How can a small helical binder cover a broad stretch of aromatic and aliphatic side chains while accommodating the charges scattered around it? That is the problem posed by this largely helical site on the DUF4872 domain-containing protein from Marinomonas primoryensis.

The target sequence: MGSPSQVPPNSIAIFRNMYRDFLKEAYELTKLAPISDAYEQFVEIAELWTDVASLLDRAGKHNDECLVNKASDILVELSSKEYLAMKTLEKIA

The starting design, a 63-residue minibinder with two helices: MINWKEIIKEEKKALKMLKKLRKILKKSKDPKEIAKLIIKDAKKQFKIGEKIKEELEKEIKKK

Here is the predicted structure of the unmutated complex.
Amino acid sequence: MGSPSQVPPNSIAIFRNMYRDFLKEAYELTKLAPISDAYEQFVEIAELWTDVASLLDRAGKHNDECLVNKASDILVELSSKEYLAMKTLEKIA
Amino acid sequence: MINWKEIIKEEKKALKMLKKLRKILKKSKDPKEIAKLIIKDAKKQFKIGEKIKEELEKEIKKK
């Protein structure tokens, strides 16, 4: 079996999309403003994760280190955005 | 080389937790309980994201 050591990480994007949608559902049930704010943050966060997953998939297919560097730059931005989203959600508690 | 096996394992745990949160959300009327679980899951996502970032940085440095 030619098992590649670089399996595309589609699940990293899918999970963030599902979490975004879960926040929307949670807001509709709880009406807590911080959840709505976090939902809006996760709209962008999920889009960026989709970009990362696409870049890593293409980098693996083409052995393109430039695409790995681009994904790494986006992850730096994502780290900041996810931290802020966690701070937003902490306002509930 | 990126350790996708370990990362996928952690993503599966996070997905399992998210499925539990949906069930709790449908049954619970306590917003504070729901909020604690949402925050816990968001922290897990953040840790996984940081791990992916670290693995990419290692891959870049291996040049």

Every structure and every effect on binding described here comes from computation rather than experiment. Each variant makes one or more swaps in the incumbent, the best design so far, and is compared with it. Swapped residues belong to the binder, and the partners they touch belong to the target.

Binder Ala14 rests on target Phe15, Ile38 touches Phe22 and Leu89 with a backbone hydrogen bond to Tyr19, and Lys43 lies against Met86. Do A14V, I38Y and K43I together help or hurt binding? They hurt, by prediction. The variant cannot be placed reliably on the target, so no contacts identify the responsible swap.

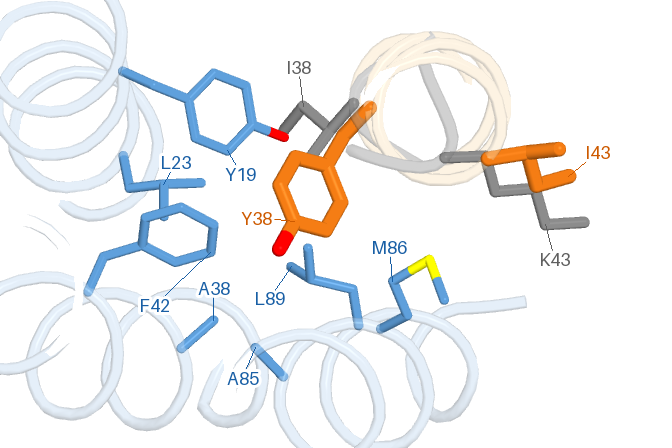
I38Y and K43I, laid onto the earlier pose near target Tyr19, Met86 and Leu89, with old side chains gray, new ones orange and target residues blue. In every panel, a dashed line is a polar contact in that particular model; the text follows the consensus of the predictions, so the two can differ.

Binder Trp4 touches target Gln6 and Leu56, Ile38 meets Tyr19, Phe22 and Leu89, and Lys53 lies across Leu75 and Val76. What is the expected effect of W4M, I38F and K53E? Negative. Again no dependable pose emerges. Both variants so far put a ring at position 38, which suggests crowding, although neither isolates that swap.

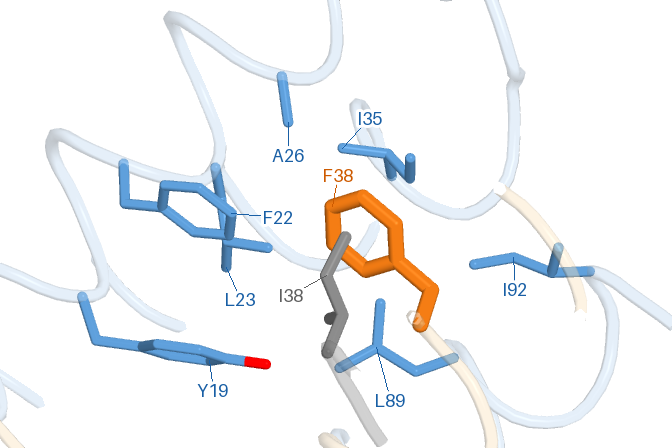
I38F among target Tyr19, Phe22, Leu23 and Leu89.

Leu18, in the binder's first helix, sits among target Phe15, Met18, Tyr19 and Phe22. How would L18F change the interaction? It is predicted to strengthen it greatly, and this variant becomes the incumbent. Phenylalanine keeps the same partners, and its broad ring probably fills this aromatic cluster better. The gain comes despite losses elsewhere, including binder Arg22's salt bridge to target Glu25.

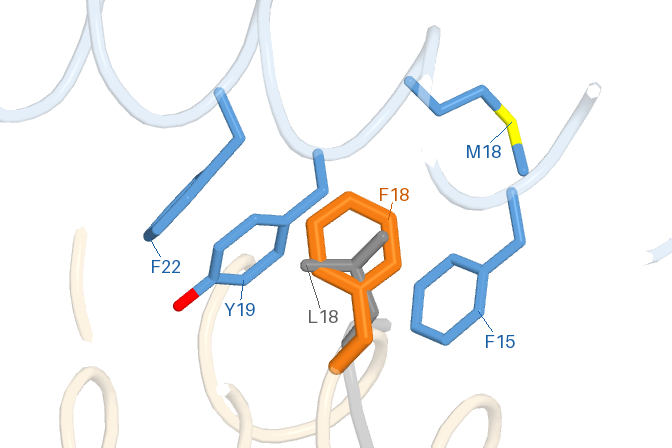
L18F with target Phe15, Met18, Tyr19 and Phe22.

Binder Glu11 forms a salt bridge with target Arg16, Leu15 touches Phe15, and Ile60 covers Val68 and Asn69. What do E11K, L15R and I60G do to the interaction? They loosen it sharply in the model, leaving no trustworthy pose. Positive charge near target Arg16 could be repelled, and glycine both removes a packing side chain and tends to destabilize helices.

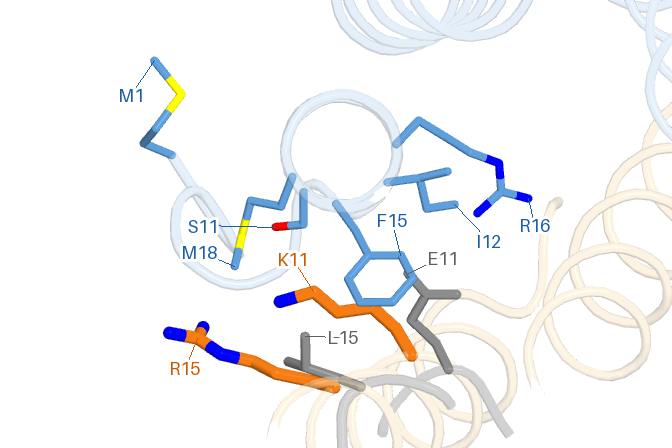
E11K and L15R near target Ile12, Phe15, Arg16 and Met18.

Binder Leu21 leans on target Phe22 from the first helix. Is L21V deleterious to binding? Yes, severely, according to the prediction. Valine still reaches Phe22, but other contacts disappear, including binder Glu11's salt bridge. Valine branches close to the backbone and suits helices poorly, so it may disturb how this helix sits.

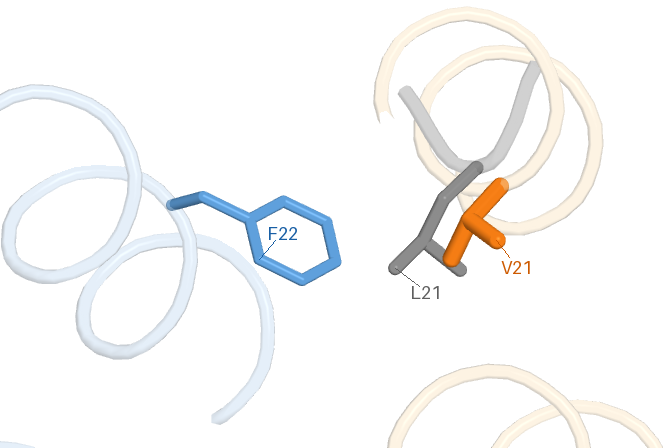
L21V beside target Phe22.

Besides pairing with target Arg16, binder Glu11 touches Ile12 and Phe15. Would the binder bind better or worse after E11N? Worse, as computed. Asparagine stays against Ile12 and hydrogen-bonds to target Ser11, but gives up Phe15 and the salt bridge. A short neutral amide apparently cannot replace the longer acid.

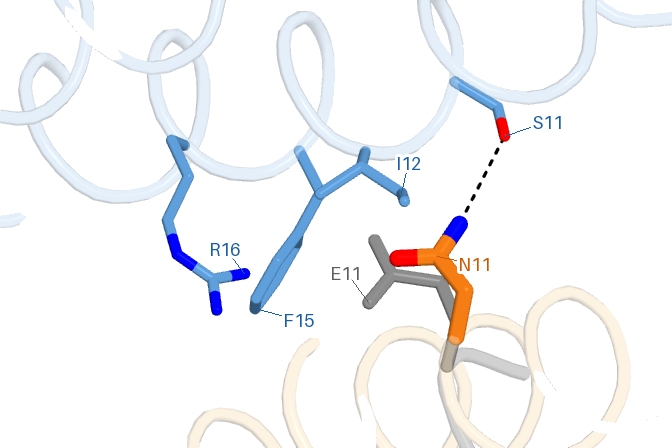
E11N with target Ser11, Ile12, Phe15 and Arg16.

Along the binder's second helix, Ala35 touches target Ile92, Glu50 hydrogen-bonds to Ser79, and Lys53 spans Leu75, Val76 and Ser79. Do A35R, E50K and K53S help or hurt? They hurt predicted binding badly. Arg35 adds hydrogen bonds to the target backbone at Glu90 and Ile92, but Lys50 finds no lasting partner and Ser53 retains only Leu75. These losses, along with binder Lys43's broken salt bridge to Glu90, plausibly outweigh the additions.

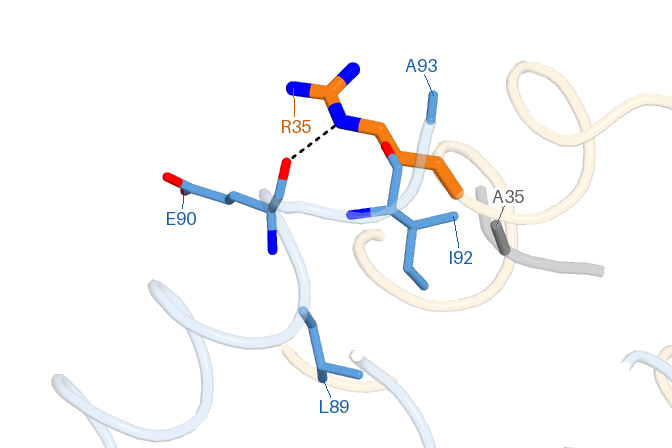
A35R near target Leu89, Glu90, Ile92 and Ala93.

Binder Glu11 pairs with target Arg16, Phe18 occupies the aromatic cluster, and Glu50 bonds to Ser79. What is the modelled effect of E11R, F18I and E50L? Strongly negative. No reliable pose results. Reversing a charge, removing a ring and eliminating a hydrogen-bonding group could each contribute.

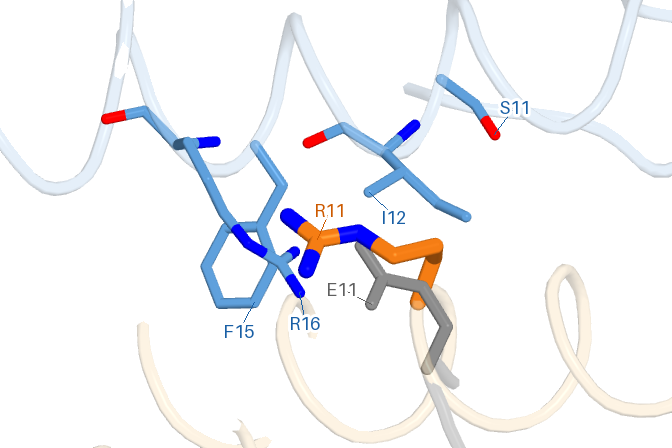
E11R, laid onto the earlier pose, near target Ser11, Ile12, Phe15 and Arg16.

Ile8, early in the binder's first helix, touches target Pro8. How would I8A change the interaction? The prediction is that it likely wouldn't, so the incumbent keeps Ile8. Alanine makes no persistent contact, which suggests that this bit of packing contributes little.

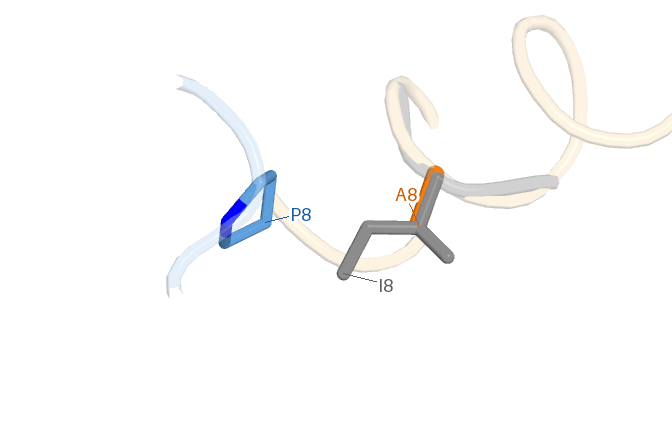
I8A beside target Pro8.

Binder Ile34 grazes target Thr30, Asp41 lies against Tyr19, and the terminal Lys63 touches Glu65. What do I34L, D41N and K63Q do to the interaction? They tighten it greatly in the model, and all three are carried forward. Leu34 brushes Phe22 and Thr30, while Asn41 and Gln63 keep the old partners, so the contacts hardly explain the gain. One possibility is that a neutral amide costs less to bury against Tyr19 than a carboxylate does.

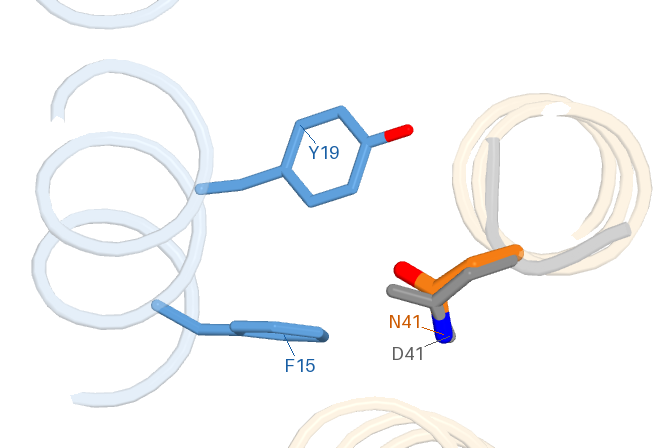
D41N with target Phe15 and Tyr19.

Binder Leu21 meets target Phe22, Ala35 meets Ile92, and Ile52 sits among Ile12, Trp49 and Leu75. Is the combination of L21A, A35L and I52V deleterious? No, it is predicted to be advantageous, and it becomes the incumbent. Ala21 still touches Phe22, Leu35 adds target Leu32, and Val52 lets go of Ile12. Binder Gln45 also gains a hydrogen bond to Arg16. The wider hydrophobic reach at 35 may help, though no swap is isolated. Alanine's acceptability here hints that valine's trouble at 21 lies in shape more than size.

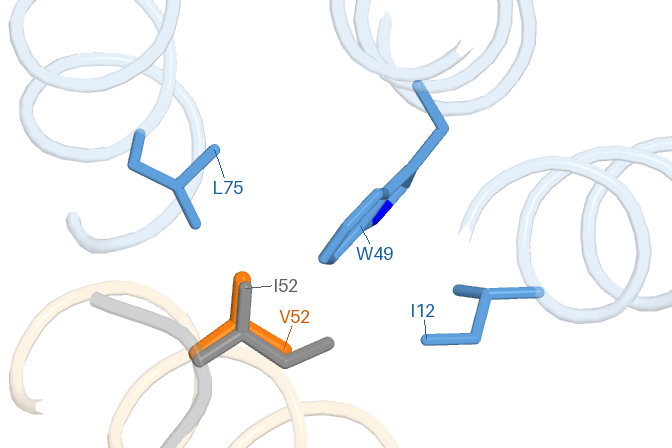
I52V among target Ile12, Trp49 and Leu75.

Binder Lys53 stretches over target Leu75 and Val76. Would binding be better or worse after K53L? Neither; it is expected to be similar, and lysine stays. Leucine keeps both partners and adds Ser72. Lysine probably serves here through its hydrocarbon stem, which leucine can mimic.

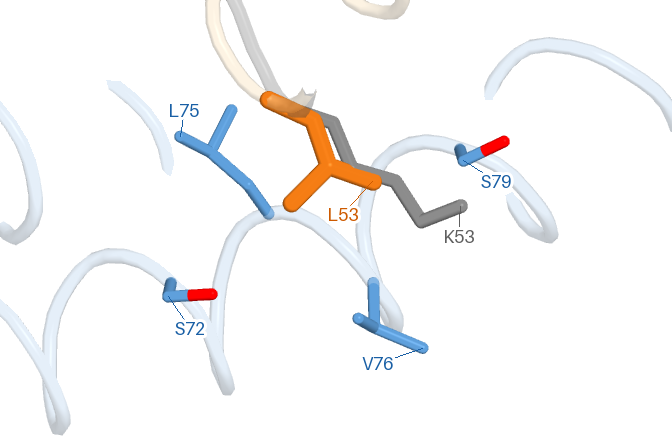
K53L with target Ser72, Leu75, Val76 and Ser79.

Binder Lys20 has no regular partner, Phe46 lies on target Glu82, Tyr83 and Met86, and Leu56 meets the target's own Leu56, Ala71, Ser72 and Leu75. Do K20E, F46R and L56V help or hurt? They hurt computed binding. Glu20 remains unengaged and Arg46 keeps the ring's neighbours, but Val56 loses Ala71, and binder Gln45 loses its hydrogen bond to Arg16. Poorer hydrophobic packing at 46 or 56 is a plausible cause.

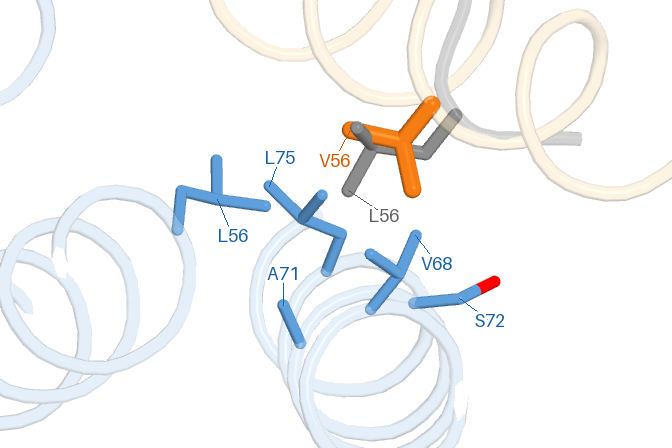
L56V near target Leu56, Ala71, Ser72 and Leu75.

Binder Leu25 nestles among target Phe22, Glu25, Ala26 and Leu29, Leu35 touches Leu32 and Ile92, and Val52 touches Trp49 and Leu75. What is the predicted effect of L25H, L35G and V52L? Very negative. His25 retains only Phe22 and Leu29, Gly35 scarcely reaches Ile92, and Leu52 keeps valine's partners. The damage probably comes from thinner nonpolar cover near the turn between the binder's helices.

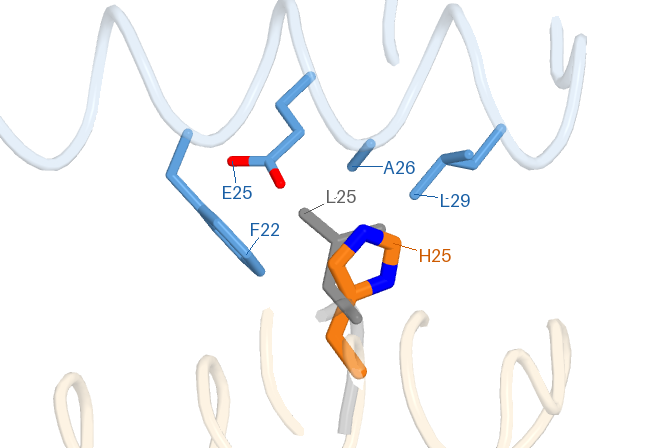
L25H with target Phe22, Glu25, Ala26 and Leu29.

Binder Leu15 touches target Phe15, Lys43 lies on Met86 while forming a salt bridge with Glu90, and Ile60 covers Val68 and Asn69. How would L15P, K43Y and I60V change the interaction? They would weaken it greatly, by prediction. The binder shifts: Pro15 meets target Met18, Tyr43 keeps Met86 but trades the salt bridge for a hydrogen bond, and Val60 loses Val68. Proline cannot donate a backbone hydrogen bond and may distort the first helix.

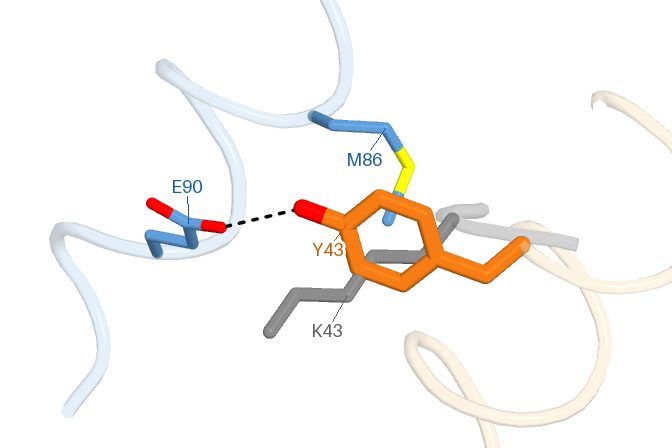
K43Y beside target Met86 and Glu90.

Binder Ile7 skims target Ile12, Glu11 pairs with Arg16, and Ser28, in the loop, lightly touches Leu29. What do I7G, E11R and S28D do to the interaction? They loosen the modelled interaction severely. In a displaced pose, Gly7 and Asp28 have no stable partners, and Arg11 only grazes target Ser11, Ile14 and Met18. Losing the acid opposite Arg16 is a likely contributor, consistent with every swap at position 11.

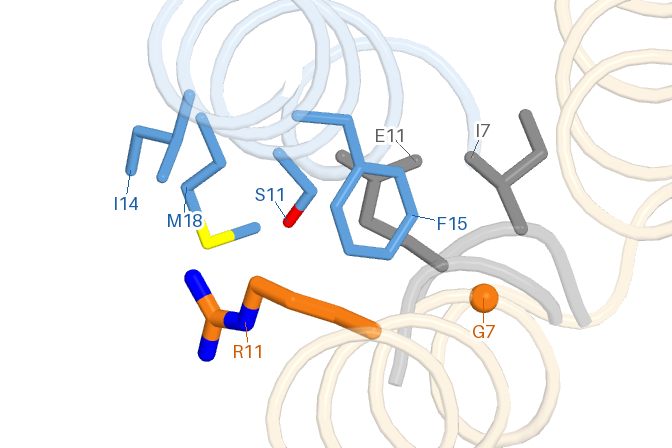
E11R and I7G, with the old binder laid onto the new pose, near target Ser11, Ile14, Phe15 and Met18.

The best design overall carries L18F, L21A, I34L, A35L, D41N, I52V and K63Q, and is predicted to bind far better than the start.

Its sequence: MINWKEIIKEEKKALKMFKKARKILKKSKDPKELLKLIIKNAKKQFKIGEKVKEELEKEIKKQ

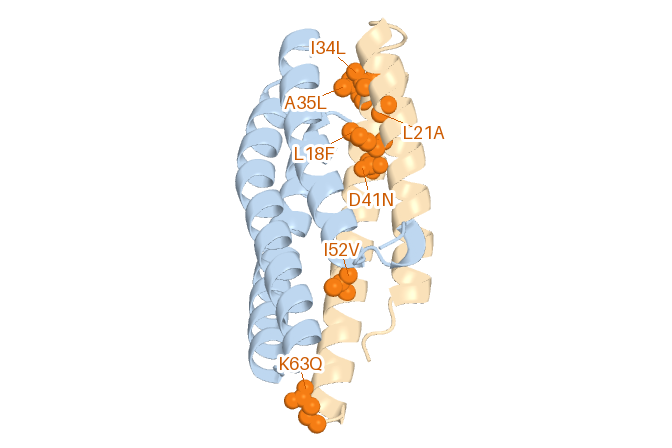
The whole final complex, with the target pale blue, the binder pale orange and side chains that differ from the start as orange spheres.

The predictions favor a binder that covers the target's Phe15, Met18, Tyr19 and Phe22 cluster with phenylalanine at position 18, the only gain traced to a single swap. They also favor glutamate at 11, opposite target Arg16. With less certainty, because these swaps come in groups, they favor leucine at binder positions 25, 34, 35 and 56, isoleucine at 38 and 60, phenylalanine at 46, alanine at 21, valine at 52 and neutral amides at 41 and 63. Binder Lys43, Gln45 and Glu50 supply polar links to target Glu90, Arg16 and Ser79, respectively. Position 8 tolerates alanine, and 53 accepts lysine or leucine. The predictions argue against losing the acid at 11 or putting valine at 21 and, more tentatively, against rings at 38 and glycine or proline within the helices.